# Packing Two Helices Against a Helical Face of Clp

A protein surface made mostly of helices offers a binder shallow apolar patches, with polar and charged side chains scattered among them. A binder has to cover the greasy parts closely without stranding the charged ones. The target here was Clp, a CRP-like protein from Pseudomonadota, and the binder was a 69-residue minibinder. The binding changes come from a computational model judging predicted complexes; structures and outcomes alike were computed, not measured.

Target sequence: MPDGMSPRQNGLLRALPDDELERLLPGLEPIDMPLGQVLYESGSQLRHVYFPTTSIVSLLYVMKDGASAEIAVVGNEGMVGVALFMGGETTTSRSVVQSAGHAYRLKGQFLRDEFTRAASMQYLLLRYTQALLTQMAQTAVCNRHHSIDQQLCRWLLLSLDRLSSNRLTMTQELIANMLGVRREGVTEAAGKLQVDGLIHYNRGHIEVLDRPKLEARSCECYQVVKTEFDRLLPEVNAR

Starting binder sequence: SKIIEYLIRQLYYKMEYFLDLVGELLELIHNGDDDDDEEQAEIIIEIKEEAKKIKEIVTEIVLEEEKKQ

Predicted starting complex, target first:
Amino acid sequence: MPDGMSPRQNGLLRALPDDELERLLPGLEPIDMPLGQVLYESGSQLRHVYFPTTSIVSLLYVMKDGASAEIAVVGNEGMVGVALFMGGETTTSRSVVQSAGHAYRLKGQFLRDEFTRAASMQYLLLRYTQALLTQMAQTAVCNRHHSIDQQLCRWLLLSLDRLSSNRLTMTQELIANMLGVRREGVTEAAGKLQVDGLIHYNRGHIEVLDRPKLEARSCECYQVVKTEFDRLLPEVNAR
Amino acid sequence: SKIIEYLIRQLYYKMEYFLDLVGELLELIHNGDDDDDEEQAEIIIEIKEEAKKIKEIVTEIVLEEEKKQ
Repeated sequence: MPDGMSPRQNGLLRALPDDELERLLPGLEPIDMPLGQVLYESGSQLRHVYFPTTSIVSLLYVMKDGASAEIAVVGNEGMVGVALFMGGETTTSRSVVQSAGHAYRLKGQFLRDEFTRAASMQYLLLRYTQALLTQMAQTAVCNRHHSIDQQLCRWLLLSLDRLSSNRLTMTQELIANMLGVRREGVTEAAGKLQVDGLIHYNRGHIEVLDRPKLEARSCECYQVVKTEFDRLLPEVNAR
Repeated sequence: SKIIEYLIRQLYYKMEYFLDLVGELLELIHNGDDDDDEEQAEIIIEIKEEAKKIKEIVTEIVLEEEKKQ
């Protein structure tokens, strides 16, 4: 009986030749990804990596006063834990499930062995790392230079690119924490988007009604990130 | 190979420094000091330069792996 779950729902795993994916299958563990689940605490030891399929994970920088700001989102296009294949033992960011769903988990030694085999996984992970660092840089630049309205649009678009739905379940307070801004600013920005007919927001549910107008309302940061992912990882997008 | 292992280690160190720069920028933004605008701009320049160095290392790894084929 199919339940619809497959490693090929993750873009990096899907991009592998069949024989290379077959090598990984014994180690790929399907897991639930409930909202708010912490995959890594800042400074903790990296034991597993995660390939989201229907979930989204936020990578957060934790500030000295304990506040956090999101530096990247990782969904079905990528992998959580990129430092692990480079030989890193700890993480510098906190990783939290932002959108509930599923993922595949892989023990670190399985990933390192596949990475050193110098086959498709090495190529994909190196290019994914470049694209992910572009997202991190662009997120920080966006936080510095762009209005809350623009940051919210970028965040929504990046999140939607990693889902099969136009809908997100998220409170405005949670969005404020992800963007590193005050809740009142998010409420005002979301209200403007709703009045303009770009989104519908109700009781922690956001539905995007007009994606083209949302893209036009966004700053350049969304497109910079999207263009870099498409350039570096055409195999992920080709299917 | 020893060259590939060296390049992967350099990639890791560059990624860690890149993330340190991102963290410094986010700390300055979070604290909201008016006098920090020039410092923030300088960090952004450094972040972009480190991204270029990381790109170069990835390119070298790919080229070294192609030589082994």

The target's apolar patch includes Met86, Leu126, Leu133, Met136, Ala137, Ala140 and Val141. Around it lie Gln122, Gln130, Arg144 and Arg231, and to one side a strand and loop region with Tyr61, Met63, Lys64 and Asp65. Two binder helices covered this site, helix 1 with residues from Ile8 to His30 and helix 2 with residues from Asp37 to Glu65. Each mutant below was built on the running best, at first the starting design, and replaced it only if predicted to bind better.

1. The F18H mutant was predicted to bind the target as well as the running best, which was kept. Phe18, on helix 1, packed on the target's Leu133 and Ala137; His18 kept only Leu133. Elsewhere, the binder's Tyr12 reached Ala83 and the backbone of Asp37 hydrogen-bonded to Arg144. Histidine is also aromatic, which may be why the loss was tolerated.

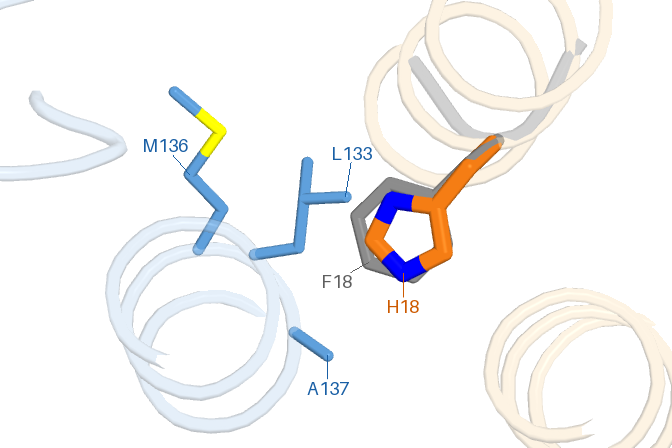
F18H, with the old side chain in gray, the new one in orange and the target's Leu133, Met136 and Ala137 in blue. Each close-up shows one of several predicted models, with close polar atoms joined by dashes; a bond that most other predictions lack is treated as absent in the text.

2. With I61F in place, the binder was predicted to underperform the running best. Ile61, on helix 2, packed on the target's Leu126. Phe61 kept that contact and added Gln122, but the binder's Ile44 lost Val141, Val58 lost Leu126, and Glu65 lost its hydrogen bond to Gln122. The bulkier ring probably disturbed its neighbors more than it gained.

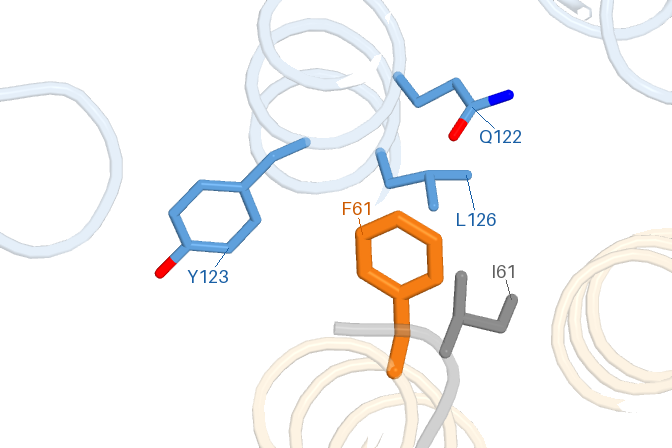
I61F beside the target's Gln122, Tyr123 and Leu126.

3. Within the binder, the I61D mutation was predicted to decrease affinity for the target. Asp61 held no steady contact, so the packing of Ile61 on the target's Leu126 was gone. The binder's Leu26 also lost Ala140, Ile44 lost Val141, and Glu65 lost its hydrogen bond to Gln122, while Phe18 gained Met136. A charged side chain is a likely misfit beside leucine.

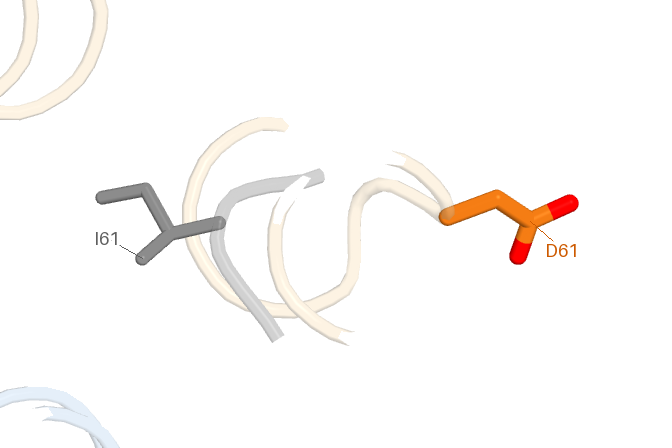
I61D, with the old binder laid onto the new pose; no target residue is close enough to be drawn.

4. There was reason to expect that E27Q made binding to the target neither stronger nor weaker. Glu27, on helix 1, hydrogen-bonded to the target's Tyr61 and to the backbone of Lys64, and packed on Tyr61, Met63 and Lys64. Gln27 gave up Tyr61 but kept the rest. The surviving contacts, which need no negative charge, may have been enough.

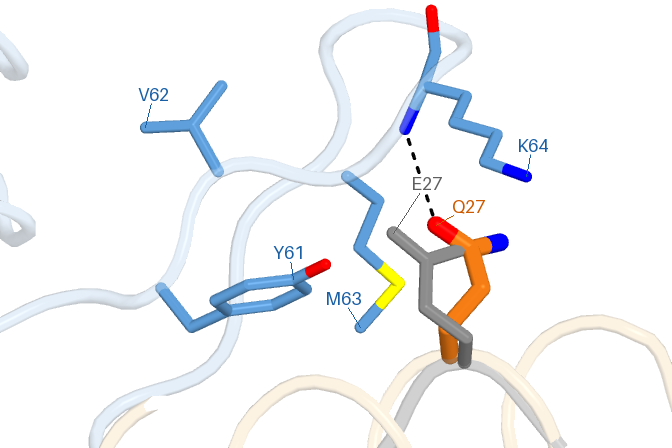
E27Q beside the target's Tyr61, Val62, Met63 and Lys64.

5. The I8H, E27R, I54L, E65D mutant was predicted to bind the target far less tightly than the running best. Before, Ile8 packed on the target's Met86 and Phe115, Glu27 held the Tyr61 and Lys64 region, Ile54 packed on Leu133, and Glu65 hydrogen-bonded to Gln122. The model could not place the mutant reliably, so its new contacts cannot be read. Polar His8 and positive Arg27, close to Lys64, are plausible liabilities, but the four changes cannot be separated.

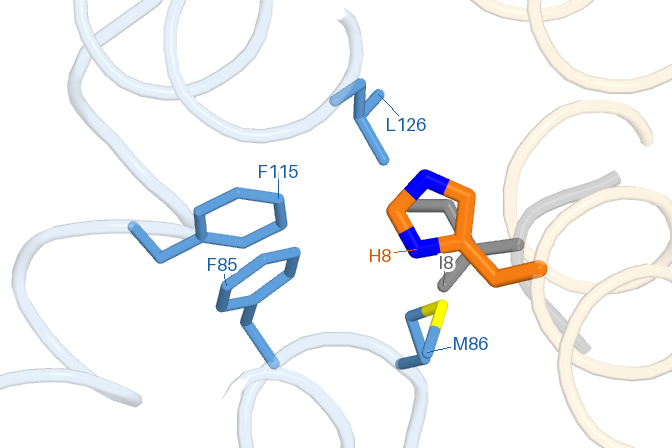
I8H beside the target's Phe85, Met86, Phe115 and Leu126.

6. With H30L in place, the binder was predicted to fall far short of the running best. His30, near the end of helix 1, packed on the target's Met63 and hydrogen-bonded to Asp65. Leu30 kept Met63 but lost Asp65. Leucine's side chain cannot hydrogen-bond, which probably left that acidic residue unsatisfied.

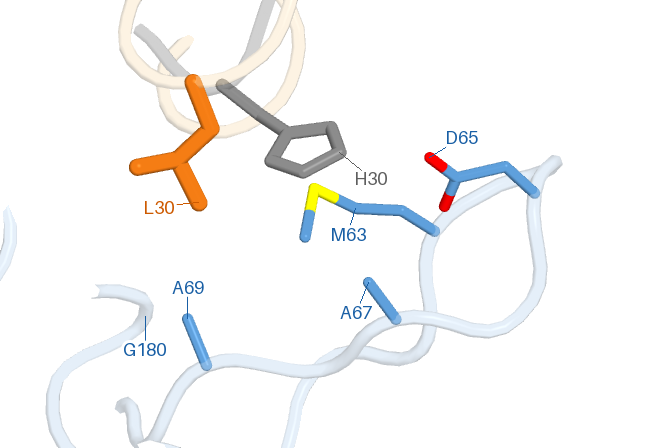
H30L beside the target's Met63, Asp65, Ala67, Ala69 and Gly180.

7. Within the binder, the K55F mutation was predicted to decrease affinity for the target greatly. Lys55, on helix 2, sat near the target's Arg231, a like charge. Phe55 removed that clash and packed on Gln130, and the backbone of Asp37 gained a hydrogen bond to Arg144. The only contact lost was that of the binder's Val58 with Leu126, too little to explain so large a drop.

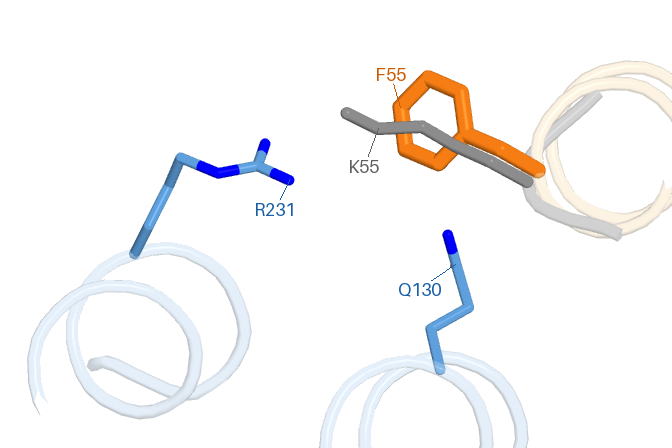
K55F beside the target's Gln130 and Arg231.

8. There was reason to expect that L19K made binding to the target weaker. Leu19, on helix 1, packed on the target's Met136. Lys19 kept that contact, added Ile71, and hydrogen-bonded to Thr91 and Ser93. The binder's Tyr12 gained Ala83 and Phe18 gained Met136, while Met15 exchanged Ala83 for Thr129 and Leu26 lost both Tyr61 and Ala140. The new polar contacts apparently did not repay the disturbed packing.

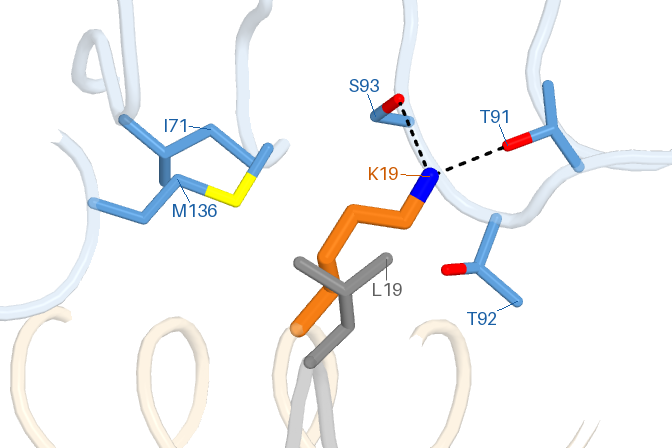
L19K beside the target's Ile71, Thr91, Thr92, Ser93 and Met136.

9. The D37S mutant was predicted to bind the target as well as the running best, which again stayed in place. Asp37, at the start of the contacting part of helix 2, formed a salt bridge with the target's Arg144. Ser37 lost it, but its backbone hydrogen-bonded to the same arginine. That substitute may have offset the lost charge pair.

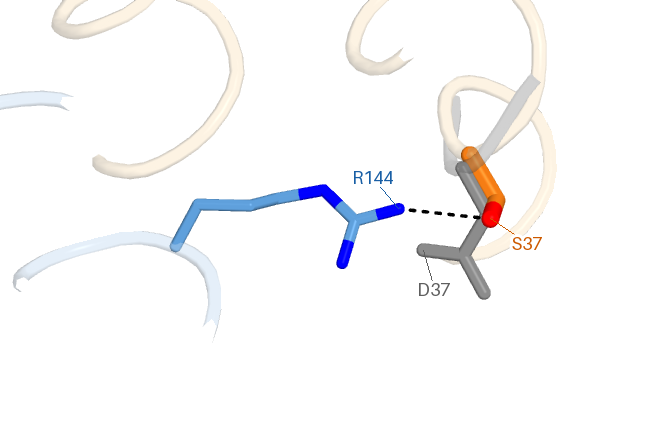
D37S beside the target's Arg144.

10. With M15A in place, the binder was predicted to fall far below the running best. Met15, on helix 1, packed on the target's Ala83, Met86 and Leu133. Ala15 had only slight contact with Met86 and Leu133, and elsewhere Val58 lost Leu126 and Glu65 lost its hydrogen bond to Gln122. Alanine is probably too small to fill the space methionine occupied.

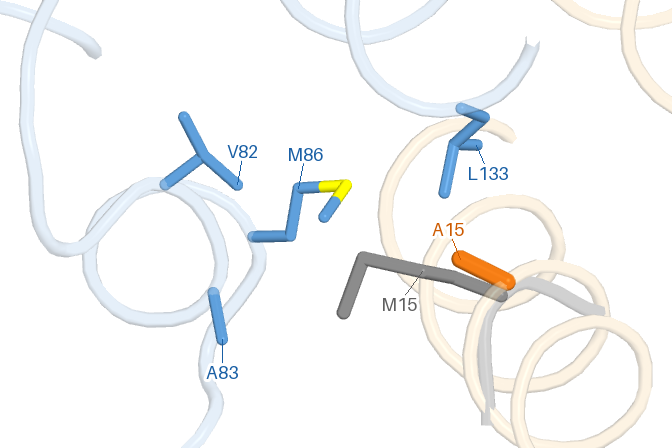
M15A beside the target's Val82, Ala83, Met86 and Leu133.

11. Within the binder, the I8M, L11K, L19Q, I29M combination was predicted to decrease affinity for the target greatly. All four positions lie on helix 1. Ile8 had packed on the target's Met86 and Phe115, Leu11 on Met86, Leu19 on Met136, and Ile29 on Asn143 and Arg144. The mutant's pose was too uncertain to interpret. Two polar replacements in apolar surroundings may have hurt, though no single change can be blamed.

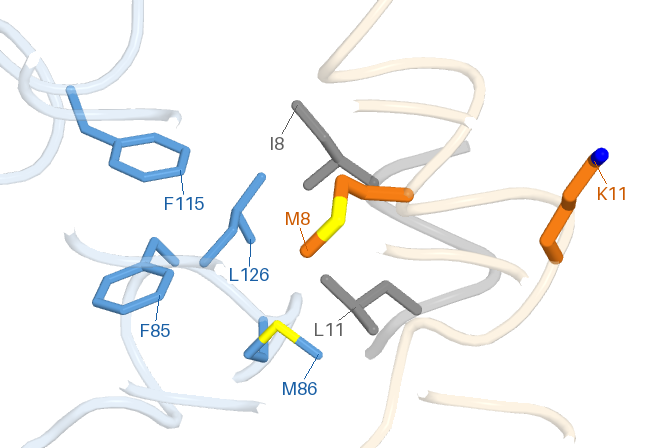
I8M and L11K beside the target's Phe85, Met86, Phe115 and Leu126.

12. There was reason to expect that I47H made binding to the target neither stronger nor weaker. Ile47, on helix 2, packed on the target's Ala137, and His47 did the same. With so small a partner, the contact may ask little of the side chain.

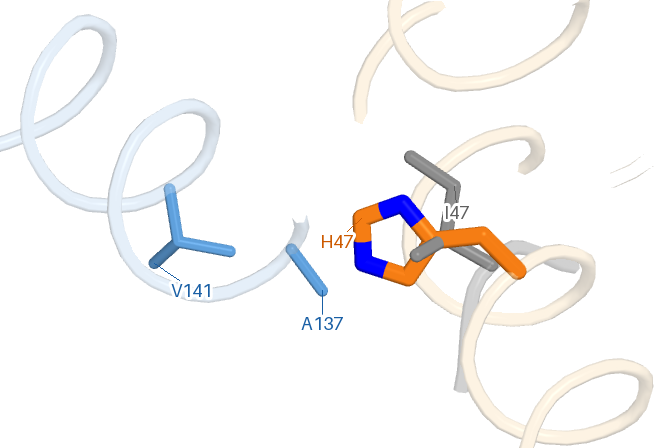
I47H beside the target's Ala137 and Val141.

13. The I8L, K55F, V62F, E65I mutant was predicted to bind the target more tightly than the running best, and it took that place. Leu8 kept Ile8's contacts with the target's Met86 and Phe115. Phe55 left Arg231 and packed on Gln130. Val62 had made no steady contact, whereas Phe62 packed on Tyr123, Leu126 and Arg127. Ile65 gave up Glu65's hydrogen bond to Gln122 but packed on Gln122 and Tyr123. Tyr12 gained Ala83 and Phe18 gained Met136; Leu26 lost Ala140 and Val58 lost Leu126. Added apolar surface on helix 2 is a likely reason, but the share of each mutation is unknown. K55F, so costly alone, was at least tolerated in this company.

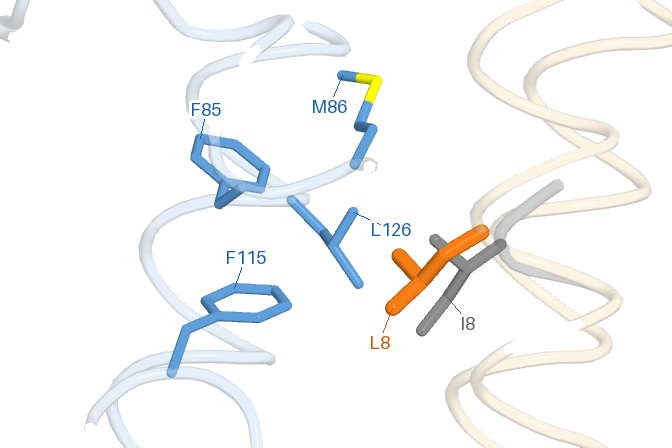
I8L beside the target's Phe85, Met86, Phe115 and Leu126.

14. With L8I, F18L, I29S and F62V in place, the binder was predicted to fall far short of the running best. Ile8 kept Met86 and Phe115. Leu18 held the target's Leu133 but lost Met136 and Ala137, Ser29 had only slight contact with Arg144, and Val62 kept Tyr123 but lost Leu126 and Arg127. Ile65 also lost Tyr123, while the binder's Val22 gained Ala140 and Ile44 gained His145. Three smaller side chains probably left the interface less well filled, though their effects cannot be divided.

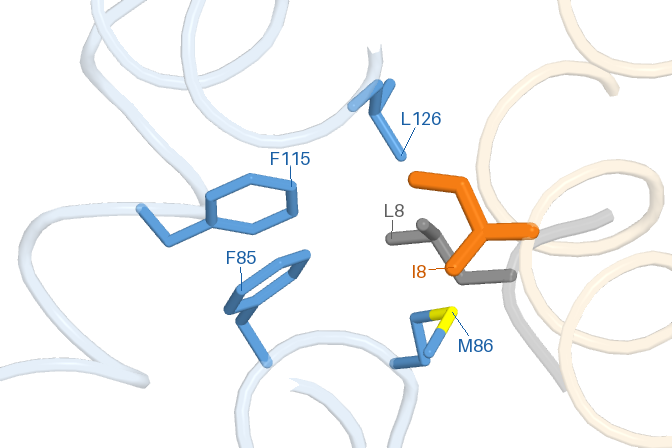
L8I beside the target's Phe85, Met86, Phe115 and Leu126.

15. Within the running best, the G23L mutation was predicted to decrease affinity for the target. Gly23, on helix 1, had only grazed the target's Tyr61. Leu23 packed on Tyr61 and Ile71, but Phe18 lost Met136, and Leu26 and Glu27 lost their packing on Tyr61. The added bulk probably displaced better-placed neighbors.

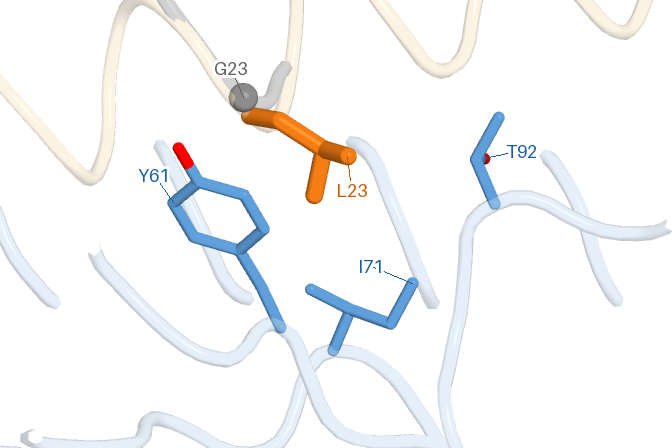
G23L beside the target's Tyr61, Ile71 and Thr92.

16. There was reason to expect that F18Q, L19K, E27W and F62L together made binding to the target neither stronger nor weaker, so the running best was kept. Gln18 held only Leu133 of the target. Lys19 kept Met136, added Ile71, and hydrogen-bonded to Thr91 and Ser93. Trp27 kept only Met63, and Leu62 kept Tyr123 and Leu126 but not Arg127. Leu8 gained Phe85, and Tyr12 and Glu16 gained hydrogen bonds to the Thr90 backbone and to Thr91. Leu26 lost Tyr61, and His30 lost both Met63 and Asp65. New polar contacts may have offset the losses.

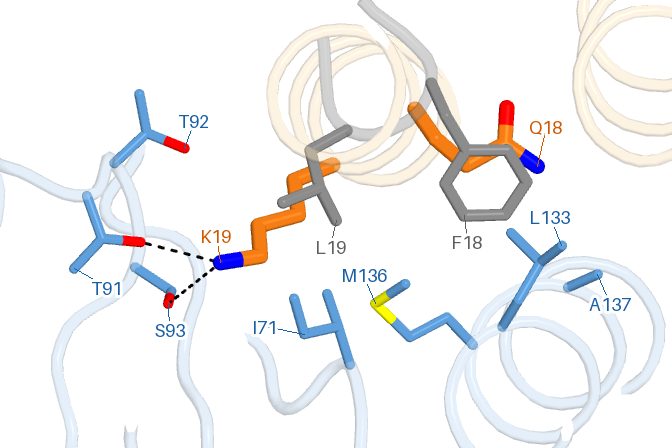
L19K and F18Q beside the target's Ile71, Thr91, Thr92, Ser93, Leu133, Met136 and Ala137.

17. The I44L mutant was predicted to bind the target more tightly than the running best, and it became the new one. Ile44, on helix 2, had touched the target's Val141, Arg144 and His145 only lightly. Leu44 packed on Ala140 and Val141. Tyr12 gained a hydrogen bond to the Thr90 backbone, and Ala51 and Phe55 reached Leu133, while Gln40 lost its hydrogen bond to Arg144. Leucine's different shape probably suited the small apolar pair better.

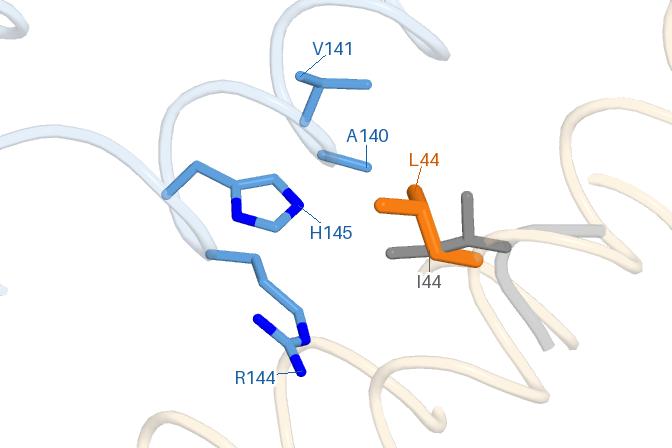
I44L beside the target's Ala140, Val141, Arg144 and His145.

18. With A51K in place, the binder was predicted to outperform the running best, and the mutation was carried forward. Ala51, on helix 2, packed on the target's Leu133. Lys51 kept that contact and added a hydrogen bond to Thr134; the only loss was Leu26's contact with Ala69. A long chain with a polar end plausibly served both neighbors.

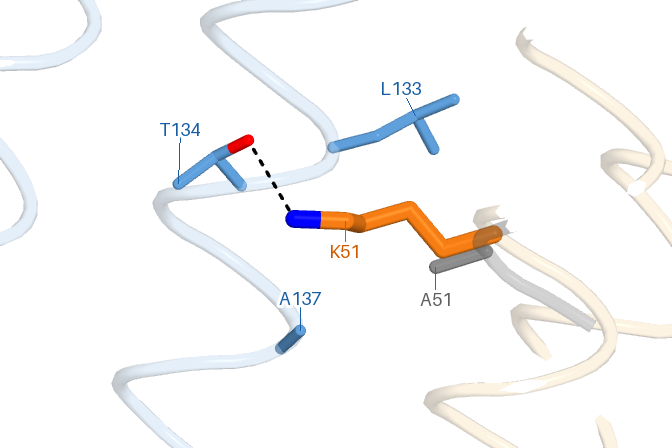
A51K beside the target's Leu133, Thr134 and Ala137.

The A51K mutant was the overall best, predicted to bind far more strongly than the starting design. It differs from that design by I8L, I44L, A51K, K55F, V62F and E65I.

Final binder sequence: SKIIEYLLRQLYYKMEYFLDLVGELLELIHNGDDDDDEEQAEILIEIKEEKKKIFEIVTEIFLEIEKKQ

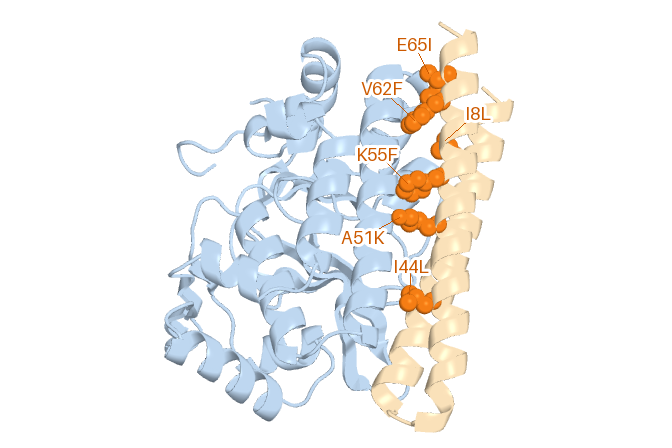
The whole final complex, with the target in pale blue, the binder in pale orange and the side chains that differ from the start as orange spheres.

What this target wants from a binder, as far as the predictions go, is a well-filled apolar seam with polar groups at chosen points. On helix 1 they favor methionine at position 15, against Met86 and Leu133, and the small glycine at 23. Leucine at 19 was better than lysine when tested alone, although lysine was tolerated in one combination. Position 18 accepted histidine. On helix 2, isoleucine at 61 was preferred to both a larger ring and a charge, and leucine at 44 to isoleucine. Phe62 and Ile65 arrived in a favorable group, so their individual value remains likely rather than shown.

Polar chemistry paid where it met a partner without costing packing, as with Lys51 at Thr134. His30 mattered to Asp65 when changed alone, yet one combination lost that contact without a predicted penalty. Glu27 and Asp37 tolerated neutral replacements that kept some hydrogen bonding. The predictions advise against shrinking Met15, placing a charge at 61 or adding bulk at 23. They also advise against judging a mutation apart from its background: Phe55 was very unfavorable alone, but belonged to the best design.